Biochemist: The target is a DUF4248 domain-containing protein from Spirosoma arboris, possibly just one domain of it: MALYKYRACFMTDIAKRAGYNDVTLFQCCLTPDDWIEMIKLGWVPYRKKMNPPVVQYLMDKFVPGYDH

The starting binder is a nanobody: QVQLQESGGGLVQAGGSLRLSCAASGRTDSIKTMGWFRQAPGKEREFVATIIWDVGITYYTDSVKGRFTISRDNAKNTVYLQMNSLKPDDTAVYYCAAVSGTLGSGTPDDDVDYWGQGTQVTVSS

Folding the sequences together gives this model.
Amino acid sequence: MALYKYRACFMTDIAKRAGYNDVTLFQCCLTPDDWIEMIKLGWVPYRKKMNPPVVQYLMDKFVPGYDH
Amino acid sequence: QVQLQESGGGLVQAGGSLRLSCAASGRTDSIKTMGWFRQAPGKEREFVATIIWDVGITYYTDSVKGRFTISRDNAKNTVYLQMNSLKPDDTAVYYCAAVSGTLGSGTPDDDVDYWGQGTQVTVSS
């Protein structure tokens, strides 16, 4: 049973769904608490691919109502 | 293009301290994180510590928590690794690493965009 709604993907994928043309602009919207939460959810800060718990966190916060 | 230059390695007795430095030059404005990996003889390169450049948030592998501290000097584009309470198991070549990472791609082994040449740390008992 899948525990999370989203599979692993890249920050650029999330930024695009949030309406940003530039992932850097999306990343500037993340607060220090967001980066800390991503780490708590299992992201290792040198990794480019976001694991499913991190994807769910970001999608829930910045792309509410996304179907899938 | 980014060049990374490590310094500060050497021989130290167990329980001692060393401070590694890594200076970044070139197109450093795209760097998102910097950090350190290490490789002991006969082992795969392993993650040690990283710092998220813009926010200063740090992350460490479990075996070095409480003993190693990564920090950044913004004006010099330089990261440091203060290594305290060193153990023989810390003996390795330490590599500076940088991720310019505004783009998603690759495998975990391909996530680091730039590597330094490495500096040897040897901890004797």
């Amino acid at each position: 049973m899948a525990l999370y709604k989203y599979r692993a993907c890249f920050m650029t994928d999330i930024a695009k769904r949030a309406g940003y043309n530039d992932v850097t602009l999306f990343q500037c919207c993340l607060t220090p608490d967001d980066w800390i939460e991503m780490i708590k959810l299992g992201w290792v800060p040198y990794r480019k691919k976001m694991n499913p718990p991190v994807v769910q966190y970001l999608m829930d916060k910045f792309v509410p109502g996304y179907d899938h | 293009q980014v060049q990374l230059q490590e310094s500060g390695g050497g021989l130290v007795q167990a329980g001692g301290s060393l401070r590694l430095s890594c200076a970044a030059s070139g197109r450093t404005d795209s760097i998102k994180t910097m950090g350190w990996f290490r490789q002991a003889p006969g082992k795969e390169r392993e993650f040690v510590a990283t710092i998220i450049w813009d926010v200063g948030i740090t992350y460490y592998t479990d075996s070095v928590k409480g003993r190693f501290t990564i920090s950044r000097d913004n004006a010099k584009n330089t990261v440091y690794l203060q290594m305290n309470s060193l153990k023989p198991d810390d003996t390795a070549v330490y590599y500076c690493a940088a991720v310019s990472g505004t783009l998603g791609s690759g495998t975990p082994d391909d996530d680091v965009d730039y590597w330094g040449q490495g500096t040897q740390v040897t901890v004797s008992s």

How does it sit?

Structural biologist: Every structure and outcome here is predicted; none is measured. Numbering runs sequentially along each chain, without an antibody scheme. The binder's CDR2 covers the target's Pro32, Trp35, Ile36, Ile39 and Trp43–Pro45. Framework Phe37 and Phe47 meet the target's Tyr46, while CDR3 aspartates pair with its Arg47 and Lys48. Each mutant is compared with the best design so far, the reference.

Biochemist: Take Thr33→Ser, Ile57→Thr and Gly104→Lys. Ile57 rests on the target's Pro32 and Ile36; the others only graze the target. Do they help or harm?

Structural biologist: They harm predicted binding greatly, and no reliable pose emerges. Polar threonine may suit that greasy patch poorly, though any of the three could be responsible.

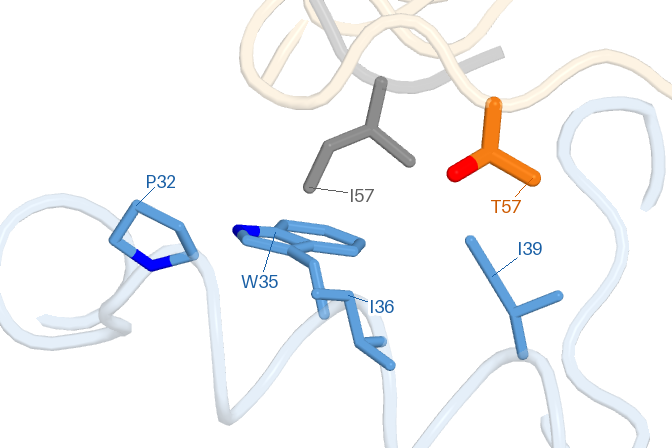
Ile57→Thr beside the target's Pro32, Trp35, Ile36 and Ile39, with old side chains gray, new ones orange and target residues blue. These views use one predicted model apiece and draw its polar contacts as dashes; some don't hold up in repeat predictions, and the text doesn't count them.

Biochemist: Consider Tyr59→Ala, Asp111→Glu and Asp113→Ala. Tyr59 covers the target's Ile39, Val44 and Pro45, and the aspartates pair with its Arg47 and Lys48, respectively. Is binding favoured?

Structural biologist: It is disfavoured in the prediction, with the placement uncertain. Removing both an aromatic ring and a charge plausibly weakens two parts of the interface.

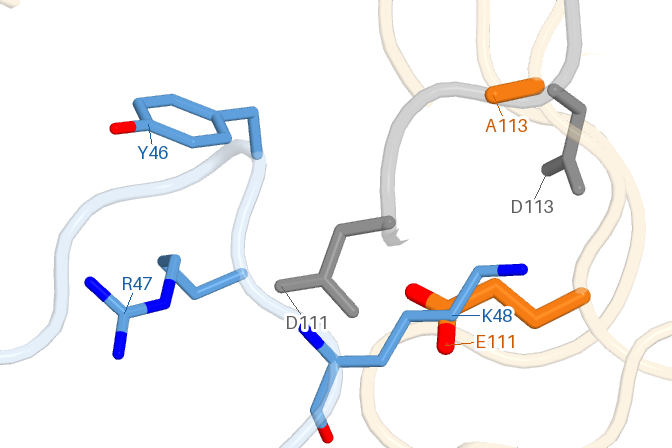
Asp111→Glu and Asp113→Ala, overlaid on the reference pose, near the target's Tyr46, Arg47 and Lys48.

Biochemist: Do Tyr59→Met, Thr102→Trp and Gly104→Phe make it stick better? Besides Tyr59's packing, Thr102 brushes the target's Thr12, Val23 and Thr24, and Gly104 its Phe10 and Thr12.

Structural biologist: No, computed binding is worse, without a trustworthy pose. Two large rings may crowd CDR3, or methionine may replace tyrosine's flat face poorly.

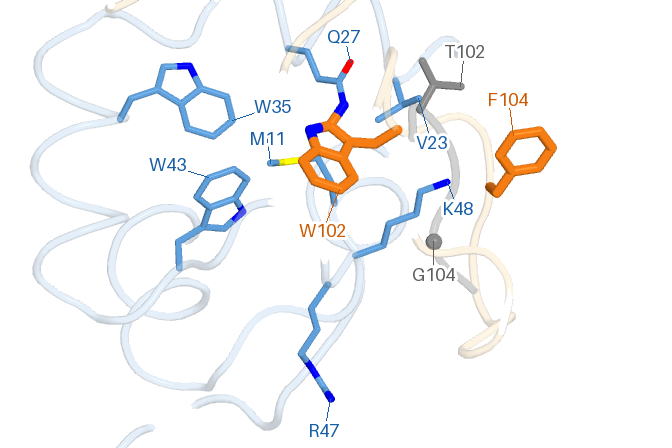
Thr102→Trp and Gly104→Phe with target residues including Val23, Gln27, Trp35 and Lys48.

Biochemist: Does Ile57→Leu with Thr102→Ile and Leu103→Thr retain, exceed or fall short of the reference? Ile57 packs against the target's Pro32 and Ile36; the other two touch lightly, Leu103 at its Thr12 and Lys48.

Structural biologist: It is predicted to fall short. These substitutions all alter side-chain branching, but without a dependable pose the cause stays open.

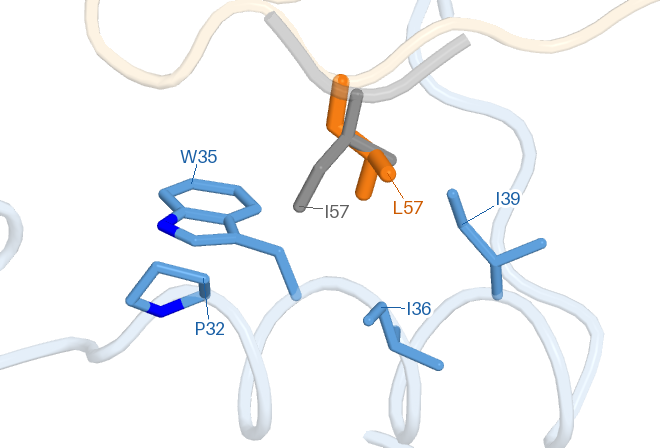
Ile57→Leu near the target's Pro32, Trp35, Ile36 and Ile39.

Biochemist: Stronger or weaker with Tyr59→Ala, Gly101→Leu and Asp111→Thr? Gly101 skims the target's Gln27, Tyr59 covers its Pro45, and Asp111 lies along its Tyr46–Lys48.

Structural biologist: Much weaker, as modelled, with no convincing placement. Tyr59's ring is lost again, and leucine may hinder a bend that glycine permits.

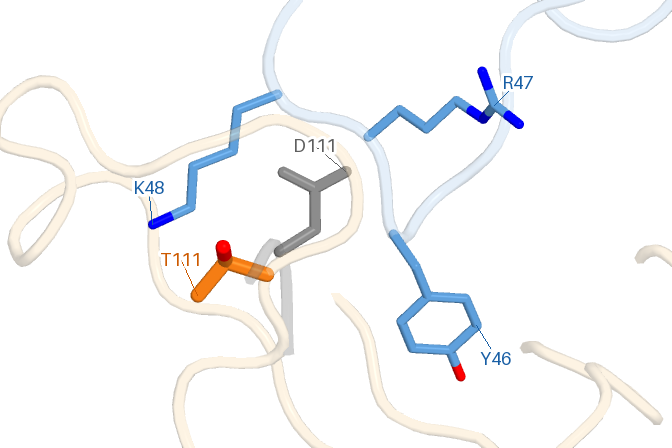
Asp111→Thr beside the target's Tyr46, Arg47 and Lys48.

Biochemist: Do Thr33→Leu, Gly104→Ser and Asp111→Ser help or harm? Thr33 grazes the target's Pro45 and Tyr46, Gly104 its Phe10 and Thr12, and Asp111 has the Arg47 salt bridge.

Structural biologist: Neither, really, in the prediction. Leu33 packs against the target's Pro45 and Tyr46, and Ser111 hydrogen-bonds to that tyrosine's backbone. These gains may offset the lost salt bridge. The reference stays.

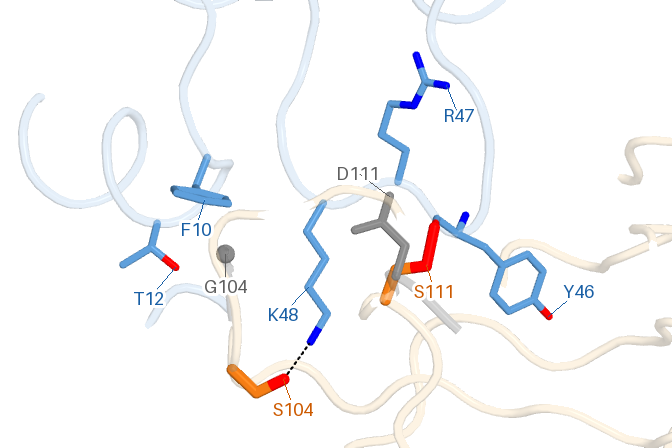
Asp111→Ser and Gly104→Ser with the target's Phe10, Thr12 and Tyr46–Lys48.

Biochemist: Do Lys32→Asn, Thr50→Trp and Val99→Ile favour binding? Lys32 hydrogen-bonds to the target's Gln27, Thr50 meets its Pro45, and Val99 its Tyr46 and Lys48.

Structural biologist: They strongly disfavour predicted binding, leaving the pose unresolved. Tryptophan may be too large for Thr50's place, although nothing isolates it.

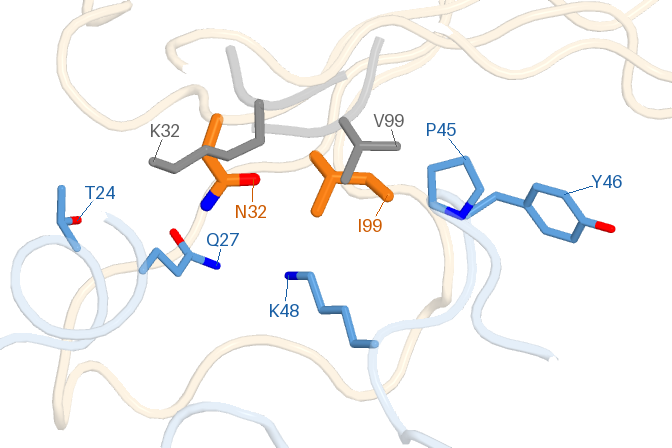
Val99→Ile and Lys32→Asn with the target's Thr24, Gln27, Pro45, Tyr46 and Lys48.

Biochemist: Does it stick better with Lys32→Leu, Ser100→Asp and Leu103→Ile? Lys32 has that Gln27 bond, Ser100 has no steady partner, and Leu103 brushes the target's Thr12 and Lys48.

Structural biologist: Yes, predicted binding improves, and this becomes the reference. Leu32 packs on the target's Trp35 and Trp43, Ile103's backbone hydrogen-bonds to its Lys48, and Asp100 just reaches that lysine. Covering aromatic surface may outweigh an exposed hydrogen bond, but the credit belongs to the set.

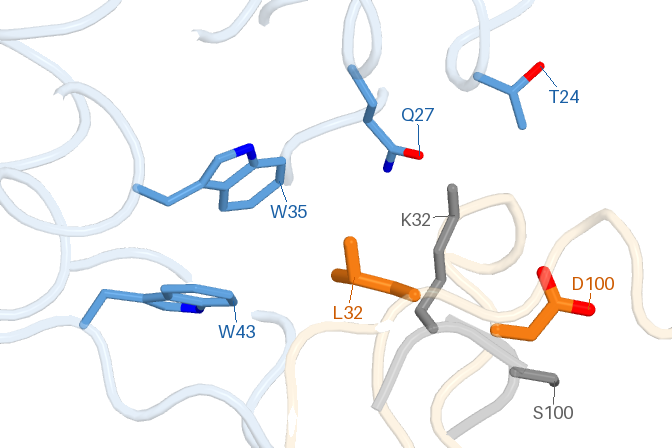
Lys32→Leu and Ser100→Asp with the target's Thr24, Gln27, Trp35 and Trp43.

Biochemist: How does Gly101→Ser with Thr102→Leu compare? Gly101 skims the target's Thr12, Val23 and Gln27, and Thr102 now rests on its Val23.

Structural biologist: It retains the reference's computed binding and is not carried forward. Ser101 still touches lightly and Leu102 keeps the Val23 contact, so this edge seems to tolerate modest changes.

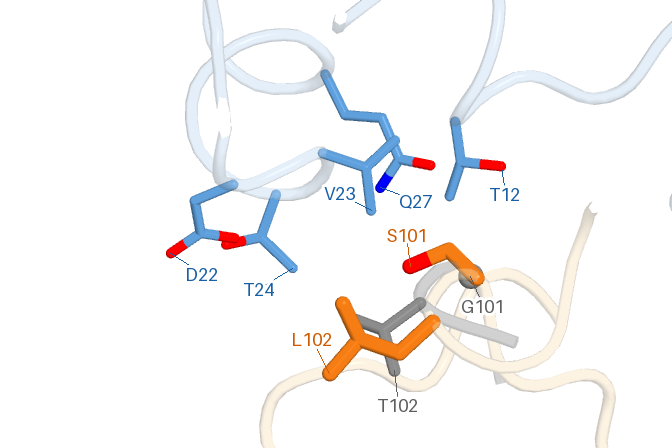
Gly101→Ser and Thr102→Leu near the target's Thr12, Val23, Thr24 and Gln27.

Biochemist: Stronger or weaker with Asp110→Ala and Asp111→Ile? Asp110 grazes the target's Lys48; Asp111 pairs with its Arg47 and hydrogen-bonds to Lys48's backbone.

Structural biologist: Far weaker by prediction, with no credible pose. Two negative charges vanish beside a basic loop, and isoleucine lacks the hydrogen-bonding group that serine offered at 111.

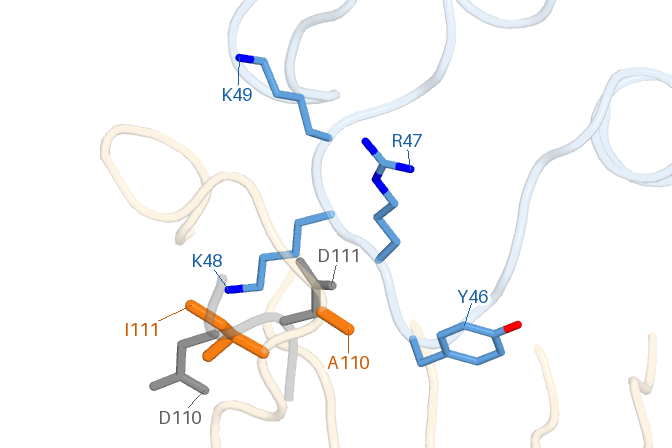
Asp111→Ile and Asp110→Ala beside the target's Tyr46–Lys49.

Biochemist: Do Val99→Glu, Ser105→Thr and Pro108→Gly help or harm? Val99 packs against the target's Tyr46 and Lys48, Ser105 brushes its Phe10 and Thr12, and Pro108 makes no lasting contact.

Structural biologist: They help in the model, giving a new reference. Glu99 keeps the packing and adds a hydrogen bond to the backbone of the target's Tyr46, and the binder's Thr50 also bonds to that residue. Thr105 and Gly108 touch only lightly. An acid probably suits these basic surroundings, and glycine may let CDR3 settle.

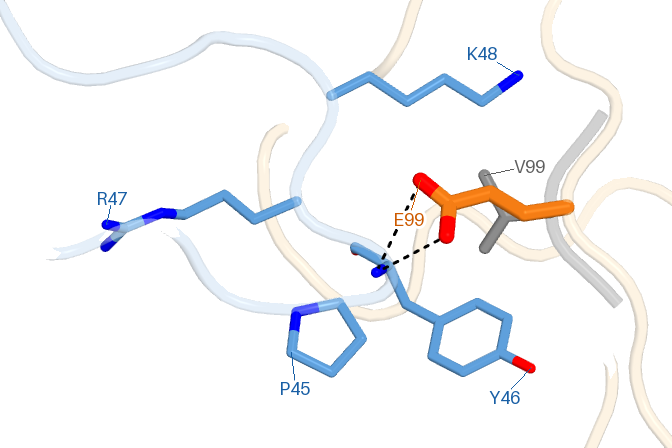
Val99→Glu beside the target's Pro45–Lys48.

Biochemist: Is binding favoured by Ile52→Tyr, Tyr59→Phe and Asp113→Asn? Ile52 lies on the target's Trp35 and Trp43, Tyr59 on its Ile39 and Pro45, and Asp113 pairs with its Lys48.

Structural biologist: It is heavily disfavoured in the prediction, and the placement is unreliable. Tyrosine could crowd the tryptophans, while neutral asparagine cannot form a salt bridge.

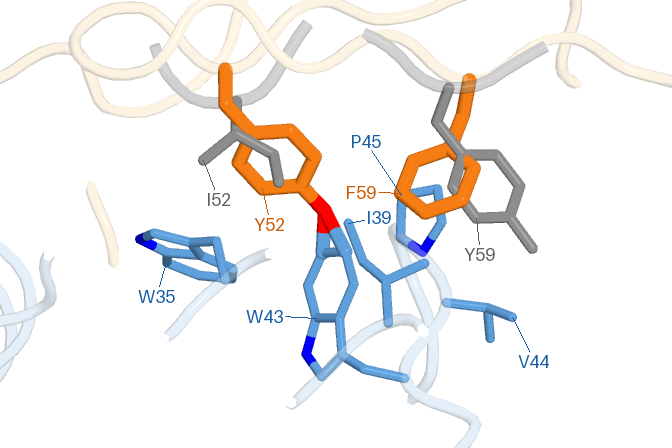
Tyr59→Phe and Ile52→Tyr with the target's Trp35, Ile39 and Trp43–Pro45.

Biochemist: Do Leu32→Tyr, Ile103→Gln and Thr105→Met make it stick better? Leu32 now meets the target's Gln27 and Trp35, Ile103's backbone bonds to its Lys48, and Thr105 grazes its Phe10 and Lys48.

Structural biologist: No, predicted binding is much worse. All three positions keep their partners, so the contacts don't explain the drop.

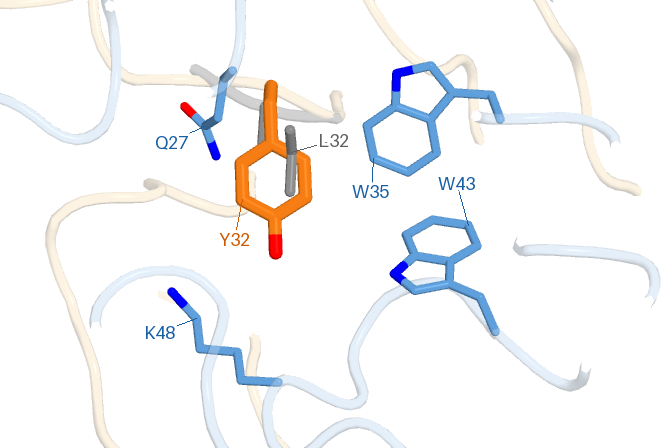
Leu32→Tyr with the target's Gln27, Trp35, Trp43 and Lys48.

Biochemist: Where does Val55→Gly with Gly106→Pro stand against the reference? Val55 covers the target's Pro32 and Trp35, and Gly106 skims its Phe10.

Structural biologist: It falls far short, as computed. Gly55 loses Trp35 and scarcely reaches Pro32, while Pro106 gains packing on Phe10. The lost hydrophobic cover may be costly, or proline may restrict CDR3.

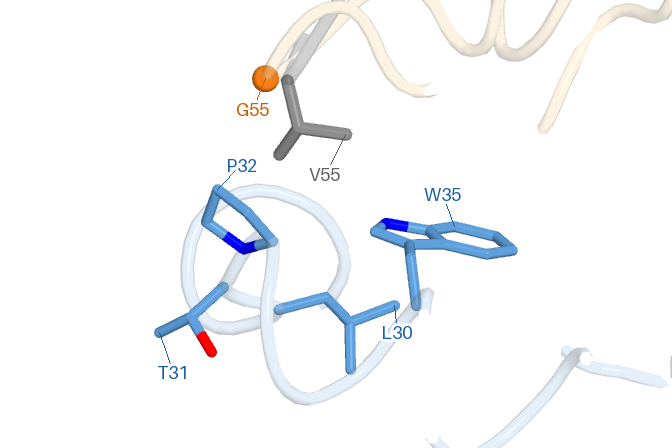
Val55→Gly near the target's Leu30–Pro32 and Trp35.

Biochemist: Stronger or weaker with Thr33→Leu and Thr107→Ser? Thr33 now rests on the target's Trp43, and Thr107 has no steady partner.

Structural biologist: Stronger, by prediction, and both are carried forward. Leu33 spans the target's Trp43, Pro45 and Tyr46, while Ser107 stays clear, and Glu99's bond to the Tyr46 backbone disappears. Broader nonpolar packing is the likely gain, although Leu33 earlier appeared in a neutral mutant with different companions.

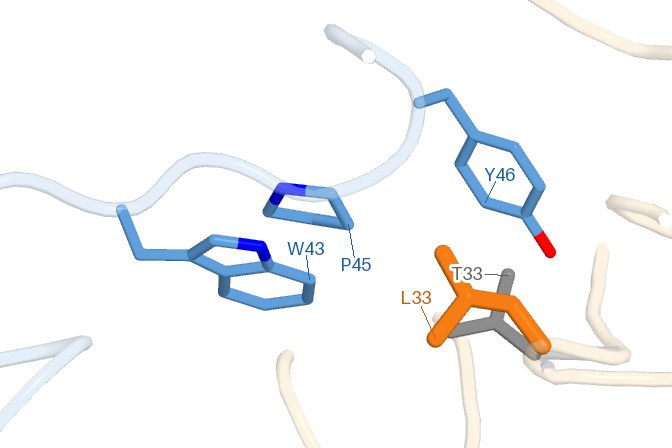
Thr33→Leu beside the target's Trp43, Pro45 and Tyr46.

Biochemist: Do Ala97→Tyr and Asp111→Ala help or harm? Ala97 brushes the target's Tyr46; Asp111 shares a main-chain hydrogen bond with that residue and also bonds to the backbone of its Lys48.

Structural biologist: They harm predicted binding. Ala111 packs along the target's Tyr46–Lys48 without those bonds, and Tyr97 only grazes its Pro45. The binder's Leu33, Gly35 and Thr50 also lose interactions with Tyr46, suggesting that the pair disturbs its seating.

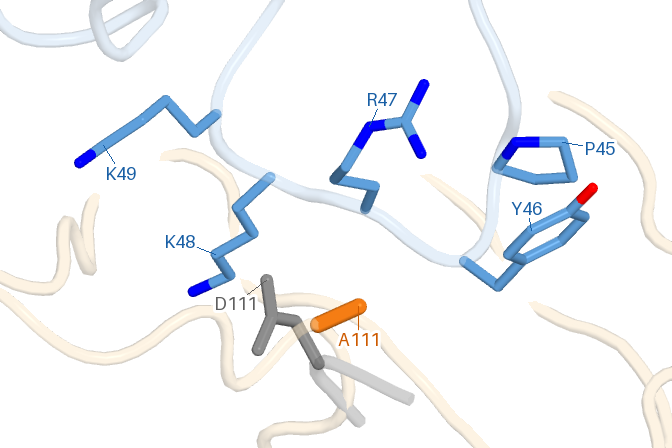
Asp111→Ala beside the target's Pro45–Lys49.

Biochemist: Which design is best overall?

Structural biologist: The one combining Lys32→Leu, Thr33→Leu, Val99→Glu, Ser100→Asp, Leu103→Ile, Ser105→Thr, Thr107→Ser and Pro108→Gly. It has a confidently modelled interface and far better predicted binding than the start: QVQLQESGGGLVQAGGSLRLSCAASGRTDSILLMGWFRQAPGKEREFVATIIWDVGITYYTDSVKGRFTISRDNAKNTVYLQMNSLKPDDTAVYYCAAEDGTIGTGSGDDDVDYWGQGTQVTVSS

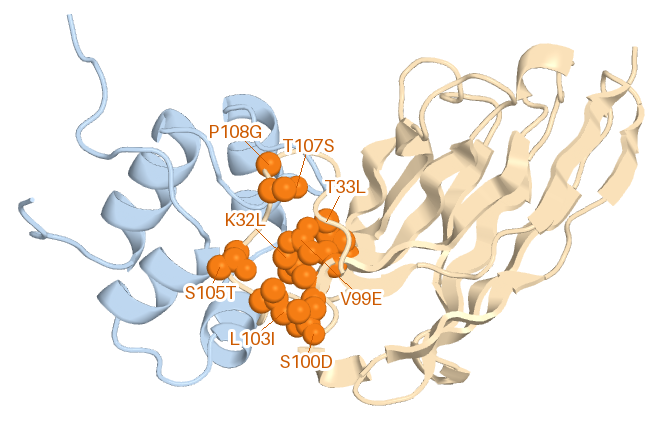
The final complex, with the target pale blue, the binder pale orange and side chains that differ from the start as orange spheres.

Biochemist: What does this target want from a binder?

Structural biologist: The predictions favour aliphatic side chains at binder positions 32, 33, 52, 55 and 57, covering the target's Pro32, Trp35 and Trp43, with Tyr59 over its Ile39 and Pro45. The target's Tyr46 is central, surrounded by the binder's Leu33, Phe37, Phe47, Glu99 and Val112 and hydrogen-bonded by Thr50 and Gly35's backbone.

For the target's basic loop, they favour an acidic CDR3: Asp109 pairs with Arg47, Asp113 with Lys48, and a small hydrogen-bonding side chain at 111 reaches the loop's backbone.

They disfavour mutants that put bulky rings at binder positions 32, 50, 52, 97, 102 or 104, strip CDR2's hydrophobic cover, or remove several CDR3 acids. Since substitutions always came in groups, each preference for a single position remains an inference.